Client: The target is UPF0235 protein A3K64_00845: MKINVIVIPNAKDSEVIKIDETNYKVRVDAPALDGKANKRLIEILSEYFKVQKSLISIIKGLKGKNKIIEIDM

The starting nanobody, numbered sequentially like the target: QVQLQESGGGLVQAGGSLRLSCAASGNISSIFQVGWYRQAPGKERELVASILGKSIKNYADSVKGRFTISRDNAKNTVYLQMNSLKPEDTAVYYCAARKSTGVPGFSTKPSDWDYWGQGTQVTVSS

In silico complex, binder last:
């Protein structure tokens, strides 16, 4: 499964907002620095989808707020 | 089996604050989402705030910025801090929990929730 995610870093709390079946907005409680927001994003998506972190990968947008995420479920 | 016990409701003037508590006991490791619903007279139950997994929070638009959900894992207790209360917040507040065997992601549909407390009345006077 592939989804598009808009990431908001430096949030106070983590939050997942489902826009539709393939589009999400995720507030990440980590800085956009040294991959910290990307690592935290994978943790948040793992909790939300109940999928191991190793089955979640950022396919595109490693440096940008707009990401394509692959989830093997 | 999971048991949920609410406390902290009461009467408060508009602009005031209350903190609700929900103590959980039993097989709590099975819980995926925990949170607070409210039901005003003549209205349907509405999810106000929840925690999914360890850390993912969600709030109804009507309470964002005023209400805060938090958890004390040592006490197996979830809190709802309600600030800047309005008469429209008057309702019975229910603690509820959803098992990990359900669908992934947040649910706001009351029929997806497995355990319910008895409710605590919150009344906000003008």
């Amino acid at each position: 499964m592939k989804i598009n995610v808009i990431v908001i870093p430096n949030a106070k709390d983590s939050e997942v907002i489902k826009i539709d079946e393939t589009n999400y907005k995720v507030r990440v409680d980590a800085p956009a620095l040294d991959g910290k927001a990307n690592k935290r994003l994978i943790e948040i998506l793992s909790e939300y989808f109940k999928v191991q972190k190793s089955l979640i990968s950022i396919i595109k947008g490693l440096k940008g707020k707009n990401k394509i995420i692959e989830i093997d479920m | 089996q999971v048991q949920l016990q609410e406390s902290g409701g009461g009467l408060v003037q508009a602009g005031g604050s209350l903190r609700l508590s929900c103590a959980a006991s039993g097989n709590i490791s099975s819980i995926f989402q925990v949170g607070w619903y409210r039901q005003a007279p003549g209205k349907e139950r509405e999810l106000v705030a929840s925690i999914l997994g360890k850390s993912i929070k969600n709030y109804a638009d009507s309470v964002k910025g005023r209400f805060t959900i938090s958890r004390d894992n040592a006490k197996n207790t979830v809190y709802l801090q309600m600030n800047s209360l309005k008469p429209e917040d008057t309702a019975v507040y229910y603690c509820a929990a959803r098992k990990s065997t359900g669908v992934p992601g947040f649910s706001t549909k009351p029929s997806d929730w497995d355990y319910w407390g008895q409710g605590t009345q919150v009344t906000v006077s003008s």

Consultant: All structures and binding effects here are computed rather than measured.

Client: Before I put S100G on the order sheet, does it hurt binding?

Consultant: No, it is predicted to be essentially neutral, so the parent sequence stays. This CDR3 position hydrogen-bonds to target K50 through its backbone, which glycine can also do, although binder G102 loses its bond to K50.

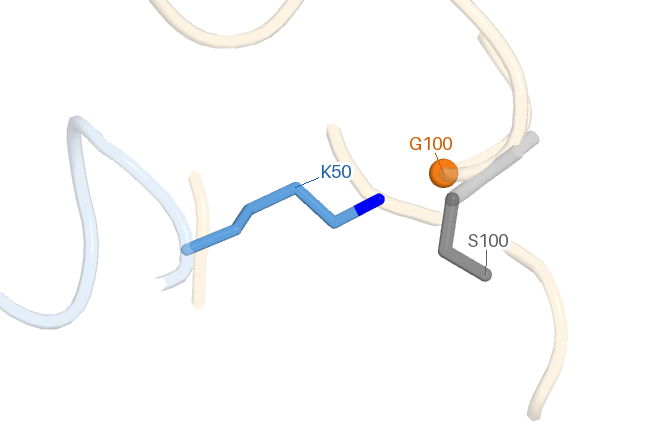
S100G beside target K50, with the old side chain gray, the new orange and target residues blue. In every panel, a dashed line is a polar contact in that particular model; the text counts only contacts that most of the models share.

Client: How do F32Y, Q33R, F106Y and S107P together affect recognition?

Consultant: Predicted recognition suffers badly. In the parent, F32 of CDR1 rests against target K50 and F106 of CDR3 against target Y48, while Q33 and S107 make no steady contact. The variant has no reliable pose, and no single mutation can be blamed.

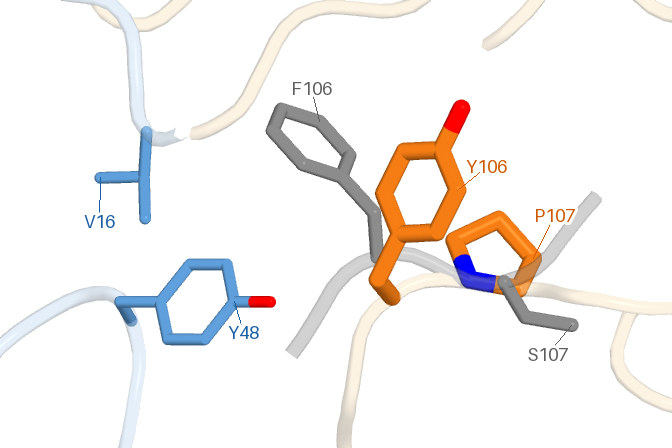
F106Y and S107P overlaid on the parent pose, near target V16 and Y48.

Client: Does the L52I, S100G, P104T, F106M variant bind more tightly than the parent sequence?

Consultant: No, it is predicted to bind far less tightly. Binder L52 and F106 lie against target Y48, and P104 against target F49. The variant cannot be placed confidently. S100G alone is neutral, so disturbed packing on those rings is the likelier cause.

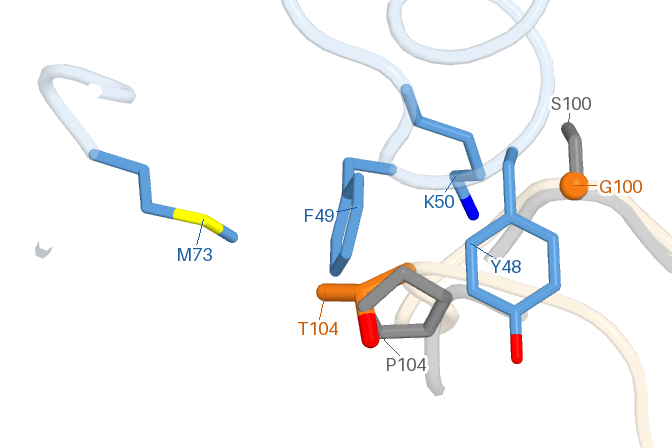
P104T and S100G overlaid on the parent pose, near target Y48, F49 and K50.

Client: Do K54P, G105S, F106Y and D112A make this a better binder?

Consultant: No, a much worse one in the prediction, with no dependable pose. The parent's K54 and G105 make backbone hydrogen bonds to target E47 and Y48 respectively, F106 touches Y48, and D112 has no steady contact. Replacing glycine or adding proline could strain these loops, but the effects aren't separable.

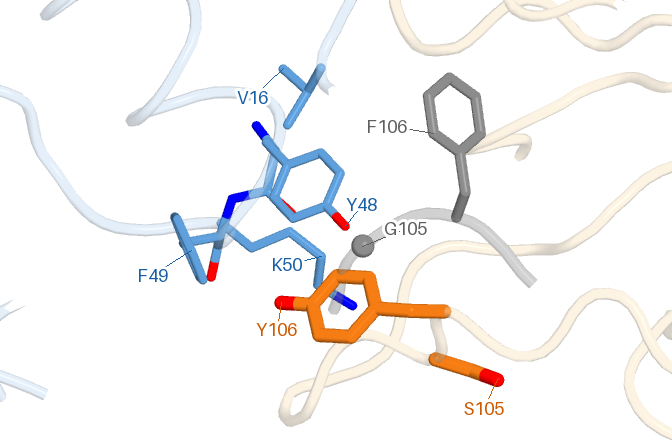
F106Y and G105S overlaid on the parent pose, near target V16 and Y48.

Client: Does F32S represent an improvement in binding?

Consultant: No, a predicted regression, and the pose becomes uncertain. Serine removes the binder ring that lies against target K50, probably leaving the lysine's hydrocarbon stem uncovered.

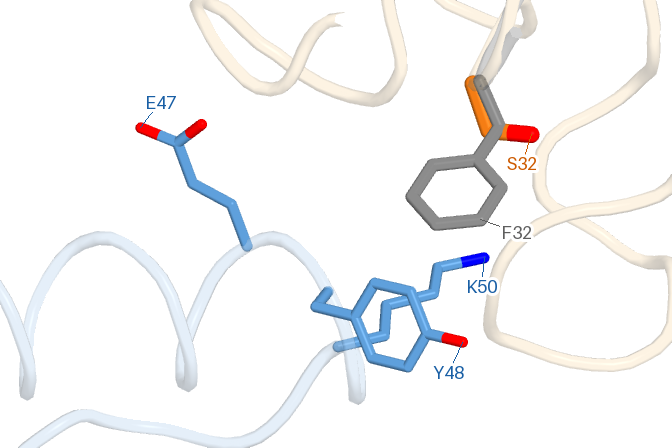
F32S near target E47, Y48 and K50.

Client: Before I order F32Y, K54P, R98L and P104L together, do they hurt binding?

Consultant: Yes, predicted binding suffers severely. Binder F32, K54 and P104 normally meet target K50, E47 and F49 respectively, while R98 has no steady partner. Moving prolines may reshape both CDR2 and CDR3, but without a trustworthy pose the cause stays open.

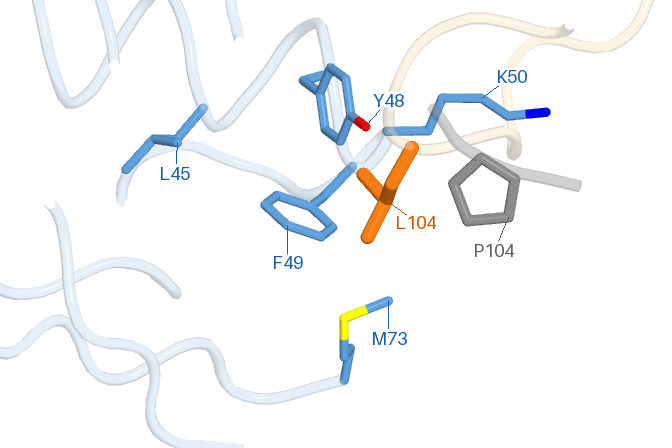
P104L overlaid on the parent pose, near target Y48, F49 and K50.

Client: Could you help me understand the effect of G105N on recognition?

Consultant: Modelled recognition falls sharply, and no clear pose emerges. Binder G105 bonds backbone to backbone with target Y48. That close approach may need glycine's small size or flexibility.

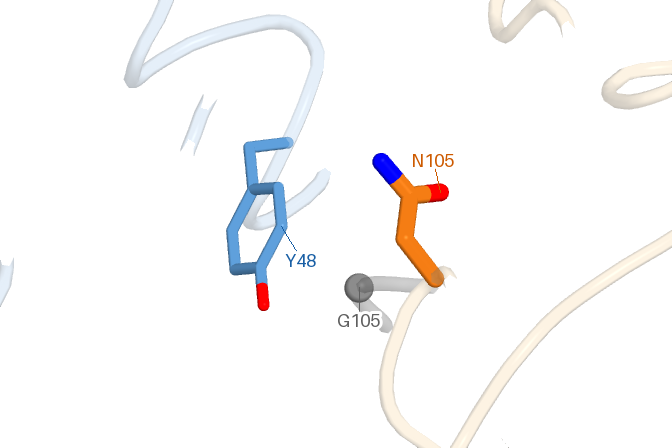
G105N overlaid on the parent pose, beside target Y48.

Client: Does F32L bind more tightly than the parent sequence?

Consultant: No, far less tightly by prediction, with its placement unresolved. Leucine is hydrophobic too, so, taken with F32S, this suggests target K50 prefers a flat aromatic face.

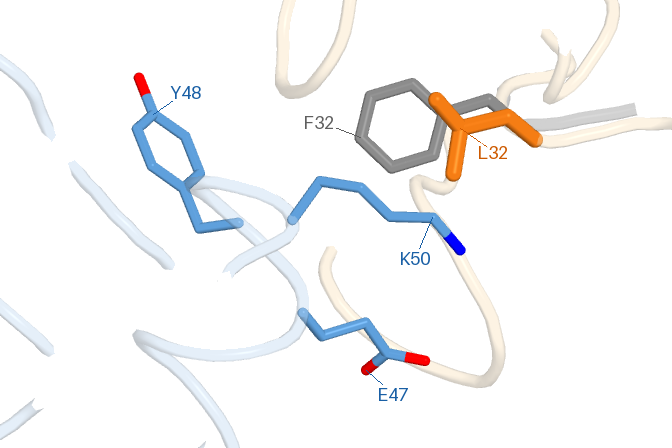
F32L near target E47, Y48 and K50.

Client: Does S55Y make this a better binder?

Consultant: No, the prediction is far worse and gives no credible pose. In CDR2, S55 hydrogen-bonds to target R40 and E47 with its hydroxyl, and to S14 and E47 with its backbone. Tyrosine is probably too bulky for that network.

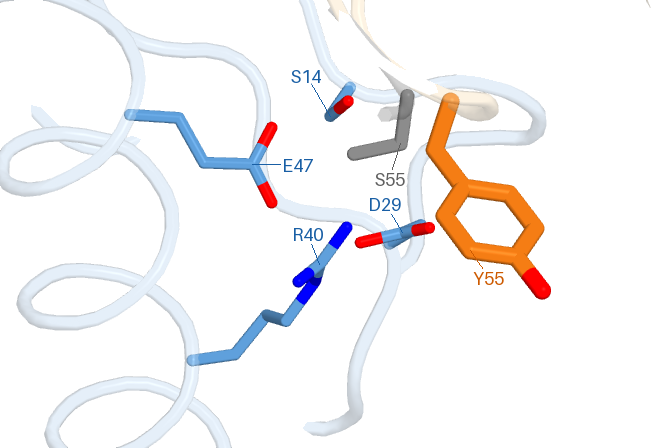
S55Y overlaid on the parent pose, among target S14, R40 and E47.

Client: Are L52Y, K54G, N58F and S100W together an improvement?

Consultant: Yes, a large predicted improvement, and this becomes the parent sequence. Binder Y52 keeps leucine's packing on target Y48 and adds a hydrogen bond to its backbone. W100 trades a backbone bond for packing on target K50, and binder P104 now reaches Y48 too.

There are losses. G54 only grazes target E47, and F58 gives up asparagine's faint touch on target E15. Binder K64 loses its salt bridge to E15, and G102 and G105 lose their backbone bonds. The new aromatics plausibly outweigh all that, though none of the mutations is tested alone.

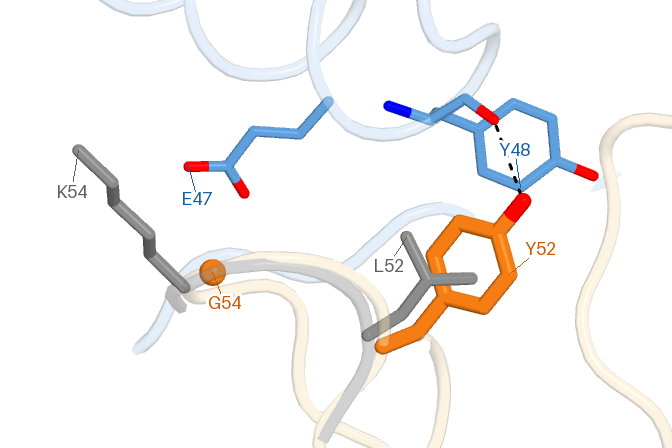
L52Y and K54G beside target E47 and Y48.

Client: Before K57Y goes on the order sheet, does it hurt binding?

Consultant: Yes, predicted binding drops steeply and the pose is in doubt. Binder K57 packs and forms a salt bridge with target D13, while pairing backbones with S14. Tyrosine could keep the backbone bond, so the missing positive charge is the likely problem.

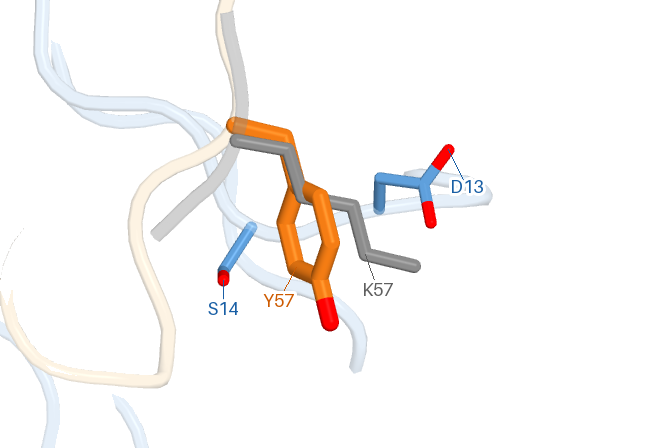
K57Y overlaid on the parent pose, beside target D13 and S14.

Client: What do G54D, S55N, K57Q and Y59L do to recognition?

Consultant: It suffers greatly in the model, which finds no convincing pose. Binder G54 and Y59 only brush the target, but S55's hydroxyl and K57's charge both go, and aspartate arrives near acidic target E47. Any of these could contribute.

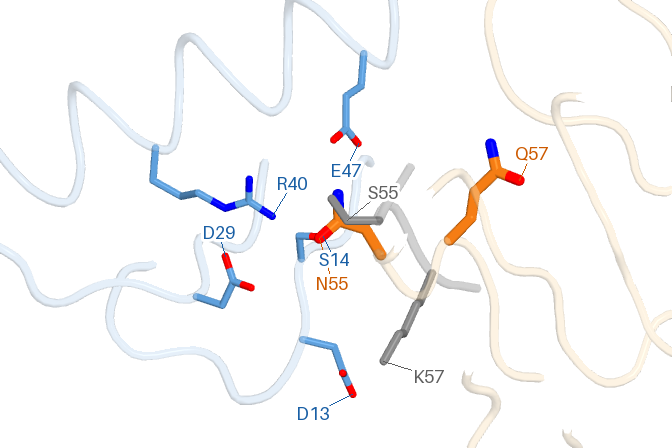
S55N and K57Q overlaid on the parent pose, near target D13, S14, R40 and E47.

Client: Does P104R bind more tightly than the parent sequence?

Consultant: No, it is expected to bind far less tightly, with no settled placement. Binder P104 nestles against target Y48 and F49. A long, charged arginine probably replaces that compact, rigid ring poorly.

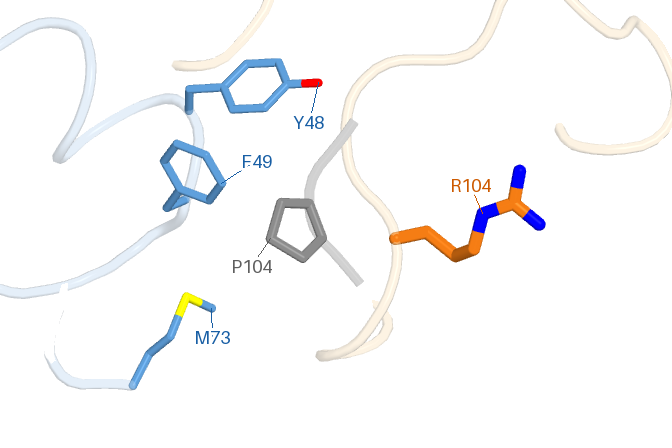
P104R overlaid on the parent pose, near target Y48 and F49.

Client: Does Y52W make this a better binder?

Consultant: No, a far worse one by prediction. Like tyrosine, the binder's tryptophan packs on target Y48 and hydrogen-bonds to its backbone, so the contacts don't explain the drop.

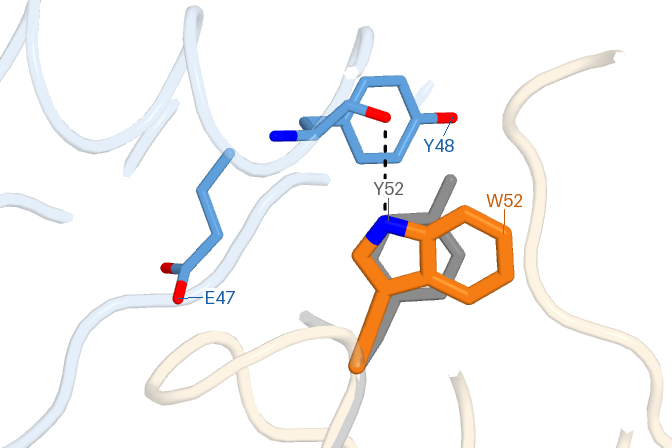
Y52W beside target E47 and Y48.

Client: Does I56M represent an improvement?

Consultant: No, a large computed regression, without a reliable pose. Binder I56 fits between target E15 and V16 on a strand and I44, E47 and Y48 on a helix. Its branched shape may fill that space better than flexible methionine.

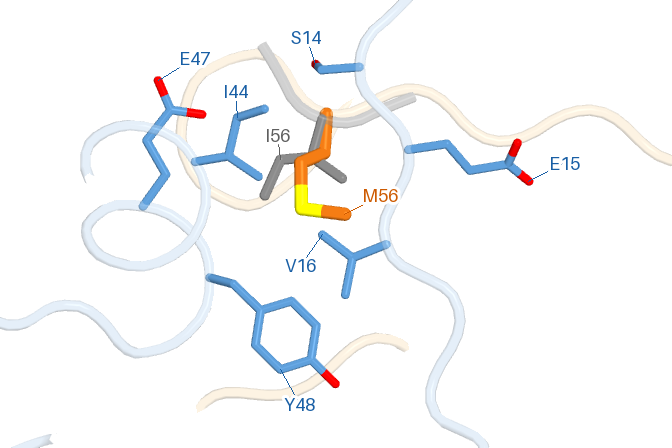
I56M overlaid on the parent pose, among target E15, V16, I44, E47 and Y48.

Client: Before I order F32R, G53K, I56N and F106Y, does the combination hurt binding?

Consultant: Yes, heavily in the prediction, and the binder's position is unclear. It loses F32's ring against target K50 and makes the hydrophobic position 56 polar. Binder G53 and F106 have only glancing contacts in this parent. Blame can't be divided.

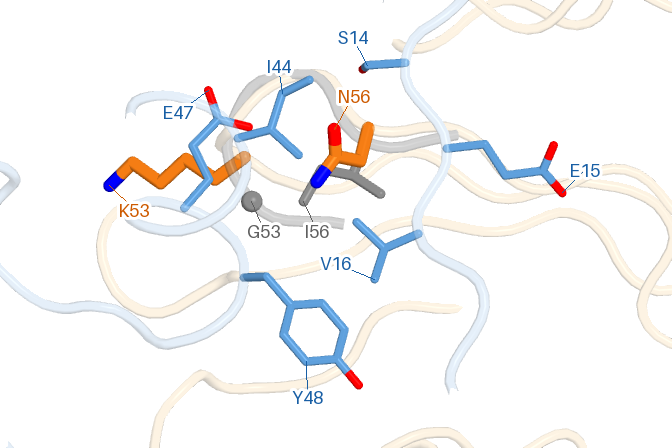
I56N and G53K overlaid on the parent pose, near target V16, I44, E47 and Y48.

Client: How would Y52V, G53I, P104K and F106G affect recognition?

Consultant: Predicted recognition is far poorer, with no firm pose. Binder Y52, P104 and, lightly, F106 all touch target Y48, and G53 skims E47. Stripping away the packing around Y48 is a plausible collective cause.

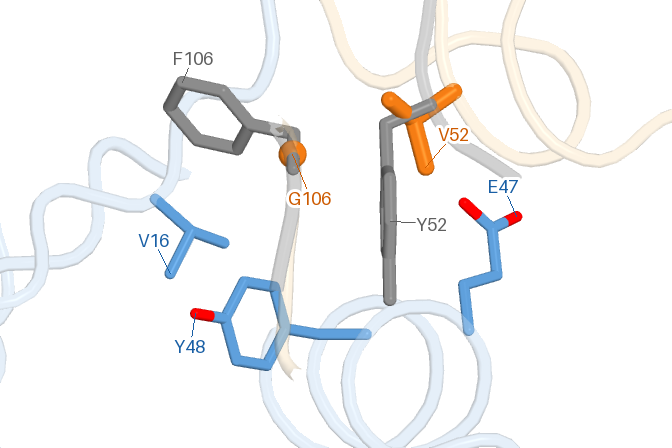
Y52V and F106G overlaid on the parent pose, near target V16, E47 and Y48.

Client: Does F32Y alone bind more tightly than the parent sequence?

Consultant: Yes, it is predicted to bind more tightly, and it is kept. The binder's ring stays on target K50 and now also packs on E47, while the added hydroxyl hydrogen-bonds to E47's backbone. The earlier combinations containing F32Y probably suffer from their other mutations, though their parent also differs.

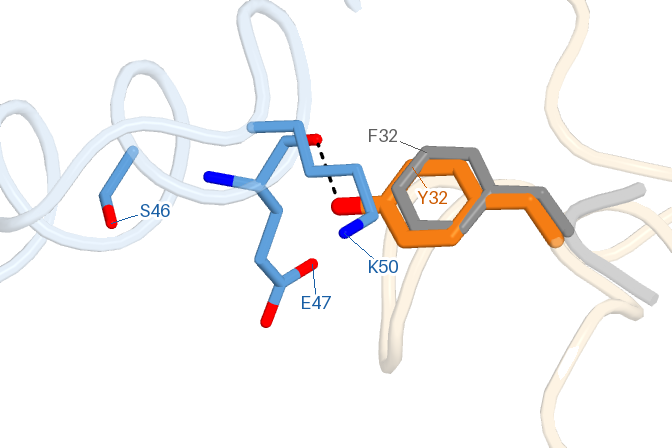
F32Y near target S46, E47 and K50.

Client: Which design is best overall?

Consultant: The one carrying F32Y, L52Y, K54G, N58F and S100W, predicted to bind far better than the start and with a confident interface: QVQLQESGGGLVQAGGSLRLSCAASGNISSIYQVGWYRQAPGKERELVASIYGGSIKFYADSVKGRFTISRDNAKNTVYLQMNSLKPEDTAVYYCAARKWTGVPGFSTKPSDWDYWGQGTQVTVSS

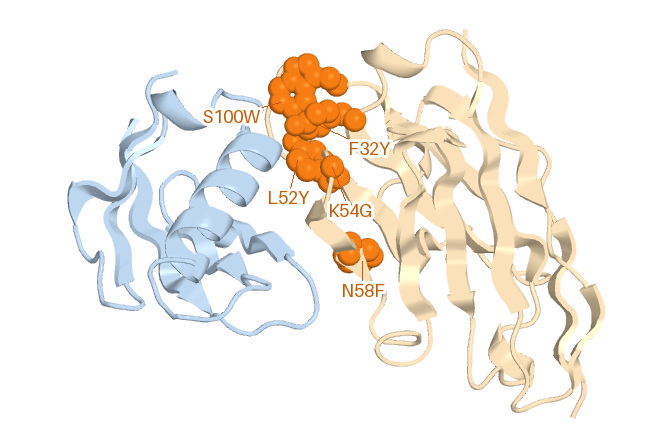
The final complex, with the target pale blue, the binder pale orange and the changed side chains as orange spheres.

Client: What does this target want from a binder?

Consultant: The predictions favor rings around target E47 to K50: tyrosines at binder positions 32 and 52, which both pack and bond to exposed backbone, tryptophan at 100 against K50, and proline at 104 against Y48 and F49. In CDR2 they favor a small serine at 55 for target S14, R40 and E47, isoleucine at 56 for the hydrophobic patch around V16 and I44, and lysine at 57 for D13.

They argue against non-aromatic residues at 32, tryptophan at 52, bulk at 55, methionine at 56, losing the charge at 57 and arginine at 104. Binder G105 is also best left alone, judging from the starting design.